# Designing a nanobody against ribosomal protein eL30

The surface this nanobody covers is a loop carrying a proline and a phenylalanine, together with parts of the neighbouring helices. It belongs to the target, large ribosomal subunit protein eL30 from unclassified Candidatus Altiarchaeales. Nothing here is measured: all structures and binding effects are computational predictions.

Target sequence: MKELKQKLGTAVKTGKLAIGSKNVIKLLLNGTSKMIILSVNCPKDLKEKIVYYCRLAEVPCHTAKSSGMEIGAACGKPFNISALAVIQEGDSTILDLAR

Starting nanobody: QVQLVESGGGLVQAGGSLRLSCAASGFTISNYVAGWYRQAPGKEREFVAAINASGSSTYYADSVKGRFTISRDNAKNTVYLQMNSLKPEDTAVYYCAVYEIKDDYDDYTAEYWGQGTQVTVSS

In silico complex, binder last:
């Protein structure tokens, strides 16, 4: 939790994230991203869809132990984030979660 | 002309209380989620509290749980932060922000921020 919060905070400031499941799916179908992060409470149907697209796009998918509200707060947003895409990690070590 | 204006900041002794207001003009916040954030000198801005559009669901940073209460009055187009049991470490500029959420999942179409209000808690 504390480690993910720090990585997301740095990625938001120095890198580029796409927030939201709609944006994640769009990037998996029509763009590029380095990694997808899902909340622990991402709805099952949505998680299965995103994992499938990640396999097709060969993009790493990490399911965090954090809730969508915790991820939202870490990204500076006052709402639940079920999924986000890392487009550029910036100065963060967030891509280490893919291992 | 879209604006969010925070008010209610000031100087207060430790243990005291303040109530911050965030009034929207130029748009209606009833479809917006809202949050409060703060930034102390030399530190990064941090999340404080969030409230959904209806006001039925709230979320708090661990450092303020039990002491701060976020609320809203959509008829008055305003979001509030009641801050009780204030500590010197609560000293910061407090910002409100609102986000318009338009689909079944975590996407937003609009984002507005206030200019901030200073809260200073003396020991």
């Amino acid at each position: 939790m504390k480690e993910l919060k720090q990585k997301l905070g740095t990625a938001v400031k120095t890198g580029k994230l796409a927030i939201g499941s709609k944006n994640v799916i769009k990037l998996l179908l029509n763009g590029t991203s380095k990694m997808i992060i899902l909340s622990v409470n991402c709805p099952k149907d949505l998680k299965e869809k995103i994992v499938y697209y990640c396999r097709l796009a060969e993009v790493p998918c990490h399911t965090a132990k954090s809730s969508g509200m915790e991820i939202g707060a870490a990204c500076g947003k006052p709402f639940n984030i079920s999924a986000l895409a890392v487009i550029q990690e910036g100065d963060s070590t967030i891509l280490d979660l893919a291992r | 002309q879209v604006q969010l204006v925070e008010s209610g900041g000031g100087l207060v002794q430790a243990g005291g209380s303040l109530r911050l207001s965030c009034a929207a003009s130029g748009f209606t916040i009833s479809n917006y989620v809202a949050g409060w954030y703060r930034q102390a000198p030399g530190k990064e801005r941090e999340f404080v509290a969030a409230i959904n559009a209806s006001g039925s669901s709230t979320y708090y940073a661990d450092s303020v749980k039990g002491r701060f209460t976020i609320s809203r009055d959509n008829a008055k187009n305003t979001v509030y932060l009641q801050m009780n049991s204030l500590k010197p470490e609560d000293t910061a500029v407090y910002y409100c922000a609102v986000y318009e959420i338009k689909d079944d999942y975590d996407d937003y179409t609009a984002e507005y921020w206030g200019q901030g209000t200073q809260v200073t808690v003396s020991s």

Numbering runs sequentially along each chain, without an antibody numbering scheme. Every mutation is in the binder. Each variant is built on and compared with the incumbent, the best design so far.

## 1. Y59->L + D106->E

Problem: In CDR2, Y59 lies against target helix residues M69, E70 and A73. In CDR3, D106 contacts target G20, I81 and S82, and hydrogen-bonds to the S21 side chain and the backbone of S21, S82 and A83. Does Y59->L + D106->E gain or lose predicted affinity?

Solution: It loses predicted affinity, and no reliable binding pose emerges. Glutamate keeps the charge but may be too long for aspartate's hydrogen bonds, although either mutation could be responsible.

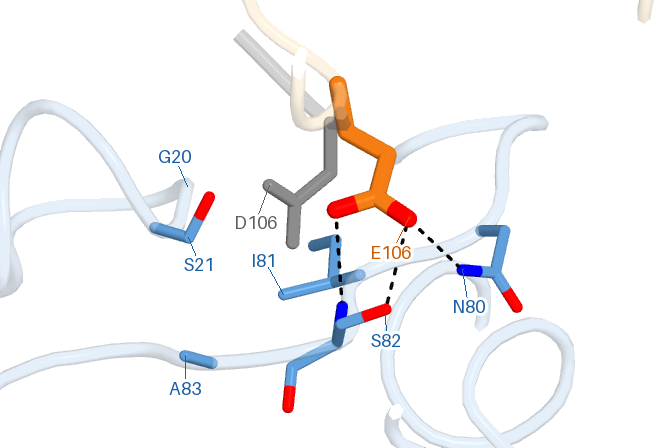
D106->E near target G20, S21, S82 and A83, with the old side chain gray, the new one orange and target residues blue. Dashes in these pictures mark polar contacts in a single prediction; the discussion ignores those that don't recur across predictions.

## 2. Y99->R + Y105->F

Problem: In CDR3, Y99 rests on target K77, P78 and F79, and Y105 on target L46. Does Y99->R + Y105->F give better predicted affinity?

Solution: No, predicted affinity is far poorer, and the binder's placement is uncertain. Arginine puts a positive charge near target K77 and phenylalanine lacks a hydroxyl, but their effects cannot be separated.

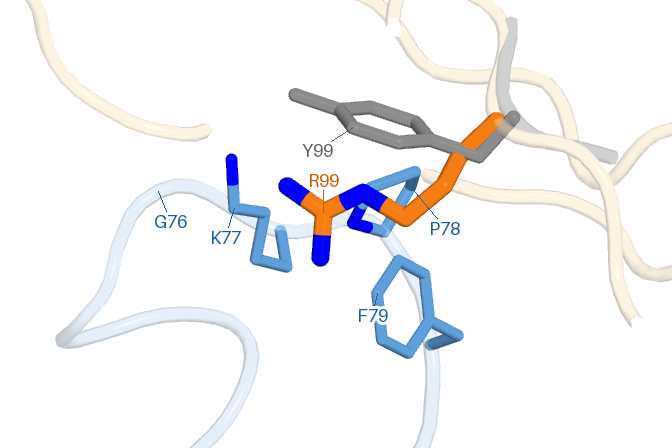
Y99->R laid onto the earlier design's pose, beside target K77, P78 and F79.

## 3. Y105->N + E111->I

Problem: Y105 contacts target L46, while E111, also in CDR3, only grazes target K77. Is Y105->N + E111->I predicted to strengthen or weaken binding?

Solution: It is predicted to weaken it greatly, leaving no dependable pose. Losing either a ring against the leucine or a negative charge near the lysine could contribute.

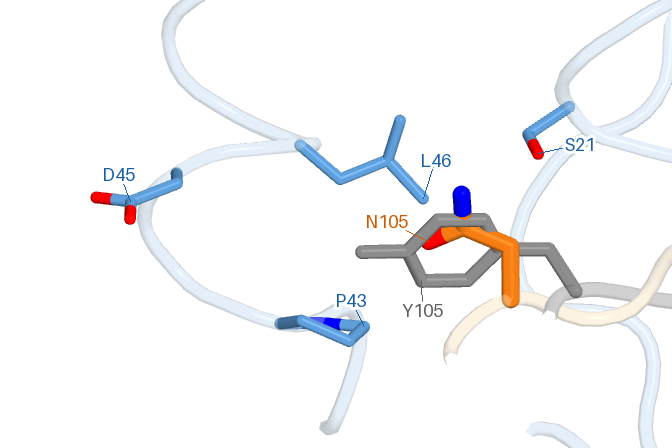
Y105->N near target P43, D45 and L46.

## 4. I101->F + D106->N

Problem: CDR3 residue I101 leans on target F79, and D106 hydrogen-bonds to target S21, S82 and A83. Say we introduce I101->F + D106->N: gain, loss or no real change in predicted binding?

Solution: A predicted loss, with the complex poorly defined. Backbone NH groups generally suit a charged carboxylate better than a neutral amide, but the rigid ring at 101 may also fit badly.

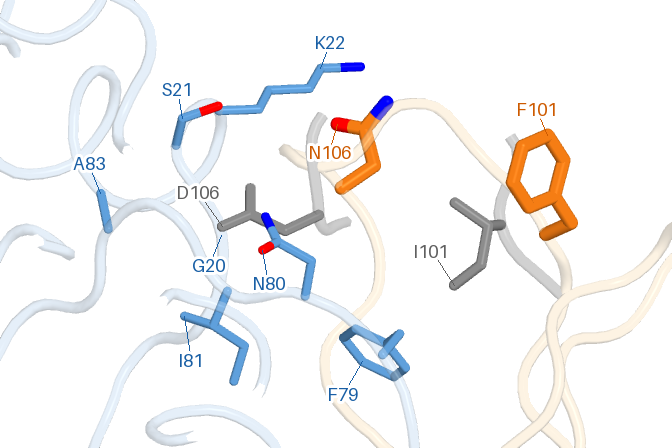
I101->F + D106->N laid onto the earlier design's pose, near target S21, F79, I81 and A83.

## 5. I101->G

Problem: I101 offers a hydrocarbon surface to target F79. Does I101->G tend to improve or spoil modelled binding?

Solution: It tends to spoil it, and the model finds no convincing pose. Removing the side chain probably uncovers target F79 and may loosen CDR3.

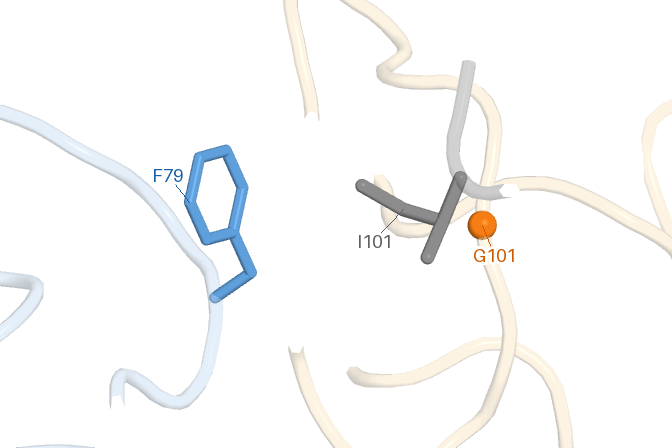
I101->G beside target F79.

## 6. K102->T

Problem: K102, in CDR3, makes no lasting contact with the target. Does K102->T bring about stronger predicted binding?

Solution: No, predicted binding roughly matches the incumbent's. Threonine also stays clear of the target, which probably explains the indifference. The mutation is not kept.

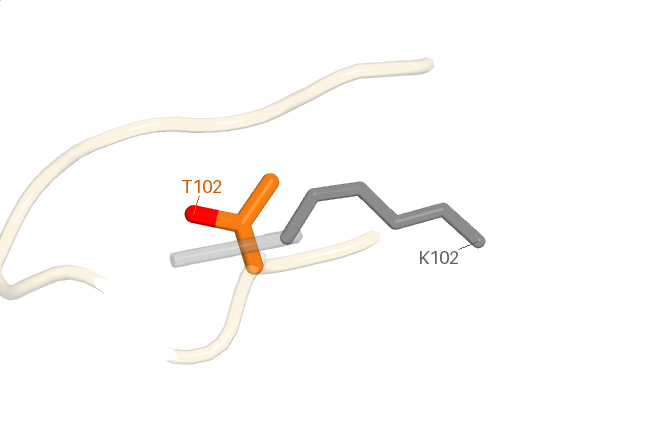
K102->T, with no target residue close enough to be drawn.

## 7. Y99->F

Problem: Y99 lies across target K77, P78 and F79. Does Y99->F lose or gain predicted affinity?

Solution: It loses predicted affinity, and its docking is uncertain. Only the hydroxyl is removed, so a ring alone seems insufficient. A polar tip may suit the neighbourhood of target K77.

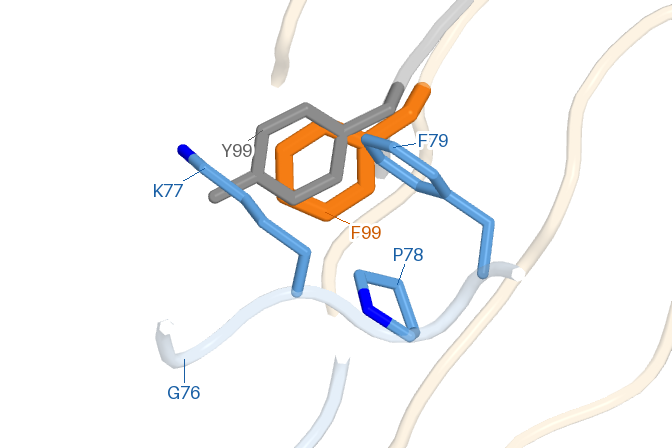
Y99->F beside target G76, K77, P78 and F79.

## 8. G35->R

Problem: G35, in CDR1, sits just within reach of target P78. Does G35->R give better predicted affinity?

Solution: No, predicted affinity is much poorer, with no trustworthy pose. A long, charged side chain probably crowds the space that target P78 occupies.

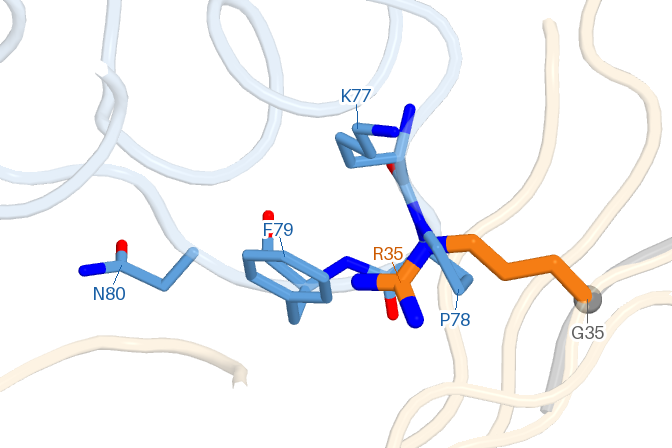
G35->R laid onto the earlier design's pose, near target K77, P78 and F79.

## 9. Y99->Q

Problem: The ring of Y99 covers part of the target loop, from K77 to F79. Is Y99->Q predicted to strengthen or weaken binding?

Solution: It is predicted to weaken it, and the pose is unresolved. Glutamine is polar but has no ring. Taken with Y99->F, this suggests that the site needs both ring and hydroxyl.

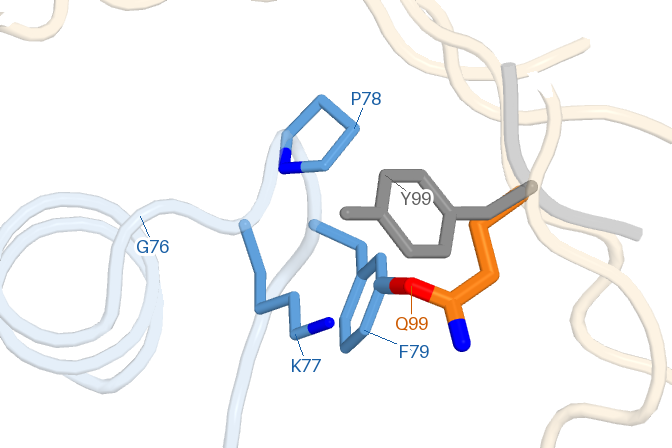
Y99->Q beside target K77, P78 and F79.

## 10. G35->N + Y59->L

Problem: G35 brushes target P78, and Y59 covers target M69, E70 and A73. With G35->N + Y59->L, should we expect a gain, a loss or no real change in binding?

Solution: A large predicted loss, without a credible pose. Crowding at 35 would agree with G35->R, but leucine at 59 is never tested alone and may share the blame.

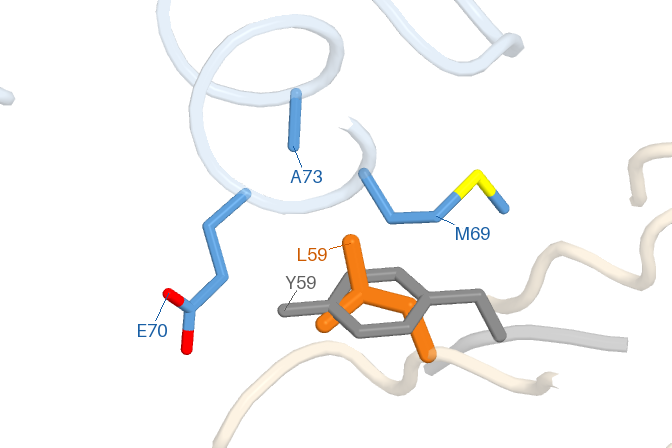
Y59->L beside target M69, E70 and A73.

## 11. I101->M

Problem: The branched side chain of I101 touches target F79. Does I101->M tend to improve or spoil modelled binding?

Solution: It tends to improve it, and this variant becomes the incumbent. M101 still contacts target F79, while binder D107 stops resting on target K22. Flexible, sulfur-containing methionine may fit the aromatic ring better, supplying the nonpolar surface that glycine lacks.

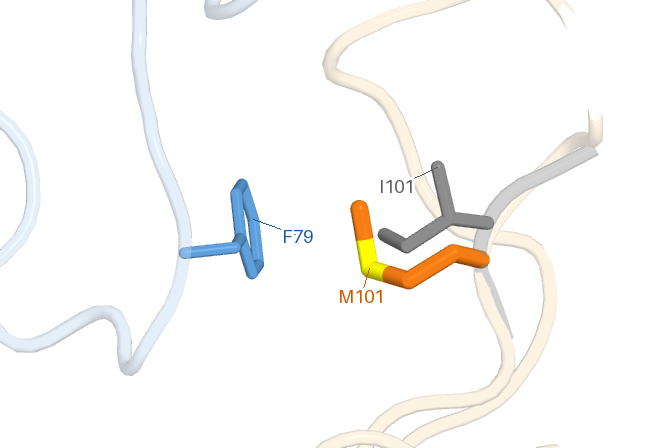
I101->M beside target F79.

## 12. Y59->A + Y99->W

Problem: In the new incumbent, Y59 touches target M69 and E70. Y99 lies on target K77, P78 and F79 and hydrogen-bonds to K77. Does Y59->A + Y99->W bring about stronger predicted binding?

Solution: No, predicted binding weakens sharply, and no pose can be trusted. Tryptophan is bulkier and lacks the hydroxyl, while alanine may be too short to reach the target helix. Either could matter.

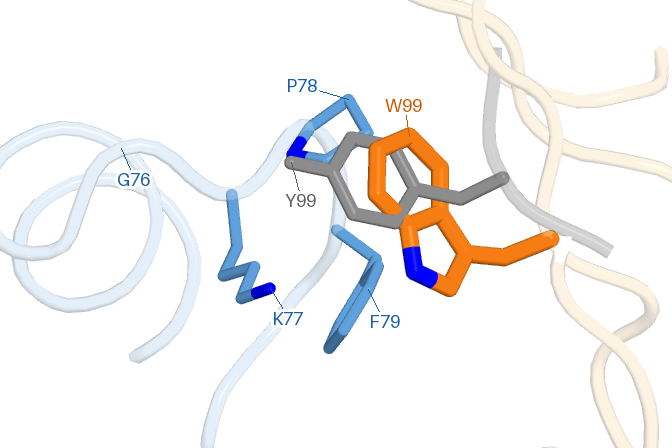
Y99->W beside target K77, P78 and F79.

## 13. A34->L

Problem: A34, in CDR1, has only a glancing contact with target P78. Does A34->L gain or lose predicted affinity?

Solution: It loses a great deal of predicted affinity, and the binder has no clear placement. So faint a contact does not explain this. The side chain may point into the nanobody's core, where extra bulk could shift the binding face.

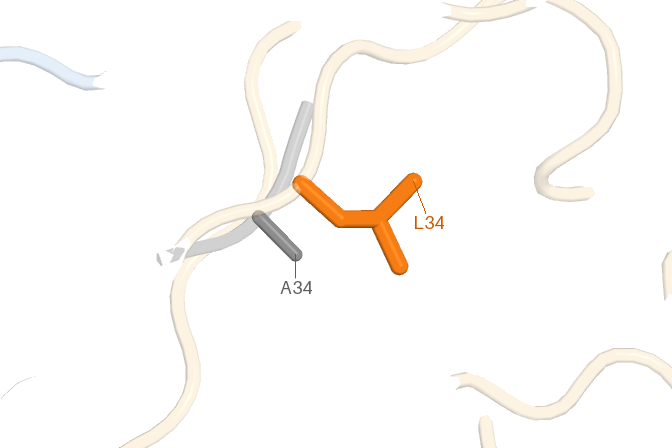
A34->L, with no target residue close enough to be drawn.

## 14. V33->S

Problem: V33, in CDR1, sits against target F79. Does V33->S give better predicted affinity?

Solution: Yes, predicted affinity is better, and S33 joins M101 in the incumbent. Serine only skims target P78 and F79, while binder D107 gains a salt bridge to target K22. A smaller side chain may let the target loop settle more comfortably.

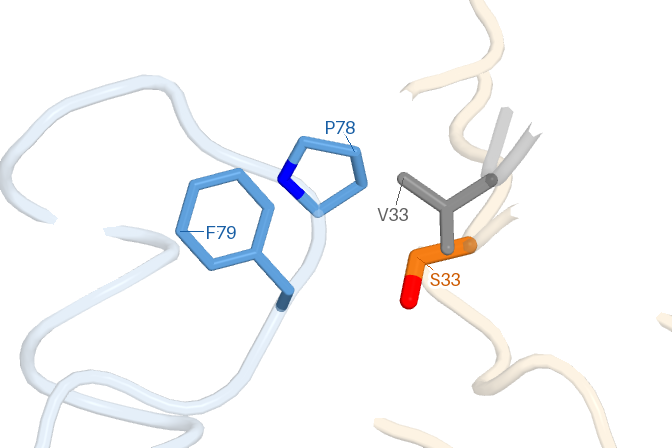
V33->S beside target P78 and F79.

## 15. Y108->A

Problem: Y108, in CDR3, also contacts target F79. Is Y108->A predicted to strengthen or weaken binding?

Solution: It is predicted to strengthen it, so A108 is carried forward. Alanine still reaches target F79, and binder D106 gains close contact with target S82. Shedding the large ring may help CDR3 seat itself.

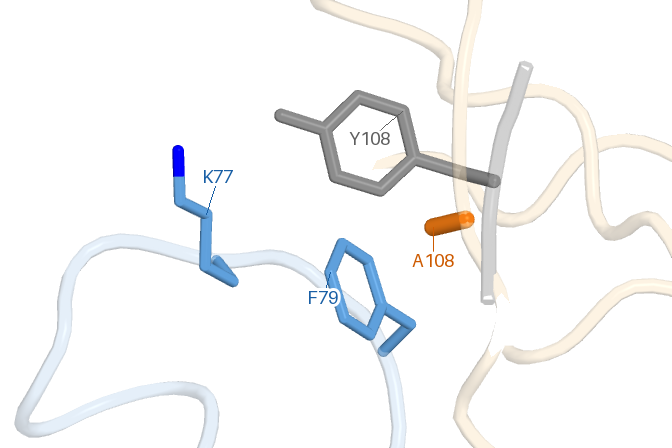
Y108->A near target K77 and F79.

## 16. A53->P + Y59->V

Problem: In CDR2, A53 has no persistent target contact, and Y59 lies on target M69, E70 and A73. Say we introduce A53->P + Y59->V: gain, loss or no real change in predicted binding?

Solution: A predicted gain, and both mutations enter the incumbent. V59 keeps the same partners, and P53 stays away from the target. Binder N52 now touches target M69, while Y99 loses its packing against target K77. Proline may stiffen CDR2, or compact valine may suit the helix; neither is tested alone.

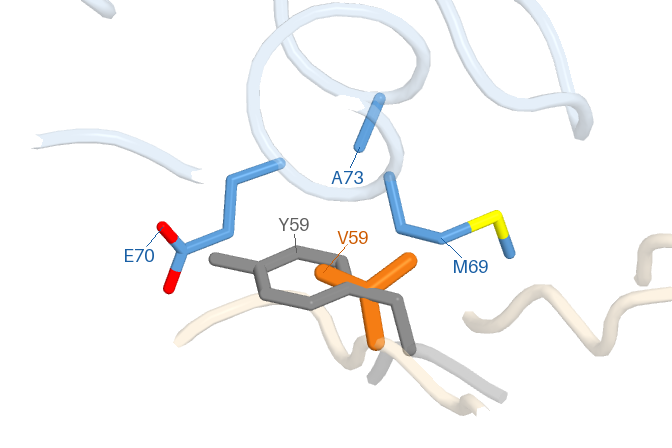
Y59->V beside target M69, E70 and A73.

## 17. S33->F

Problem: In the incumbent, S33 hydrogen-bonds to the backbone of target P78 and touches F79. Does S33->F tend to improve or spoil modelled binding?

Solution: It spoils modelled binding badly and is not kept. F33 contacts target M69, P78, F79 and N80, but cannot make serine's hydrogen bond. Binder Y105 loses its backbone hydrogen bond to target N80, and D106 loses both its packing on target S82 and its bond to the A83 backbone. The ring probably wedges CDR3 away, so broader local contact comes at a cost elsewhere.

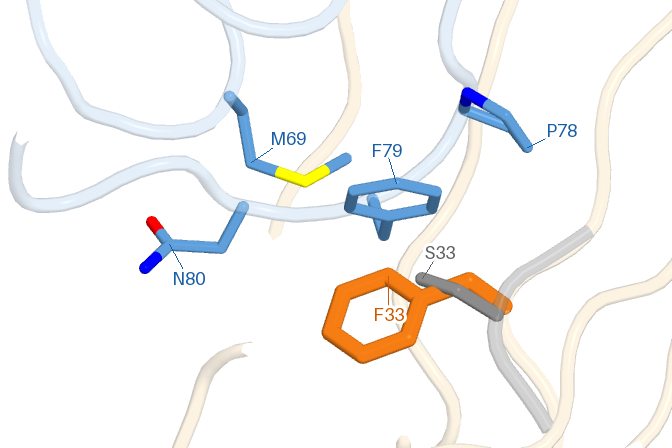
S33->F among target M69, P78, F79 and N80.

## What this target wants

The best design is variant 16, carrying V33->S + A53->P + Y59->V + I101->M + Y108->A. Its predicted binding is far better than that of the starting nanobody, and its interface is modelled with confidence.

Final nanobody: QVQLVESGGGLVQAGGSLRLSCAASGFTISNYSAGWYRQAPGKEREFVAAINPSGSSTVYADSVKGRFTISRDNAKNTVYLQMNSLKPEDTAVYYCAVYEMKDDYDDATAEYWGQGTQVTVSS

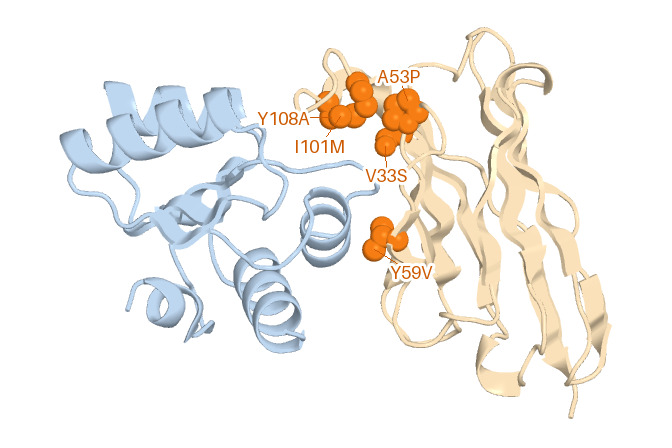
The final complex, with the target pale blue, the binder pale orange and side chains that differ from the start as orange spheres.

The predictions favor a close, uncrowded fit around target P78 and F79. On the binder, that means tyrosine at 99, flexible nonpolar methionine at 101, small polar serine at 33 and alanine at 108. Binder A50 and Y37 also contact target P78, and Y37 hydrogen-bonds to the G76 backbone.

They also favor keeping binder D106, which bonds to target S21, S82 and A83, and Y105, which ends up against target P43 with a backbone bond to N80. Both are changed only in paired mutations, so their individual importance is less certain.

Binder N52, V59 and F47 cover the target helix at M69, E70 and A73, with valine supported only alongside P53. Acidic E44 and D107 form salt bridges with target K13 and K22, though neither is tested by mutation.

The predictions argue against bulk at binder positions 33, 34 and 35, against replacing Y99, and against stripping the side chain from 101.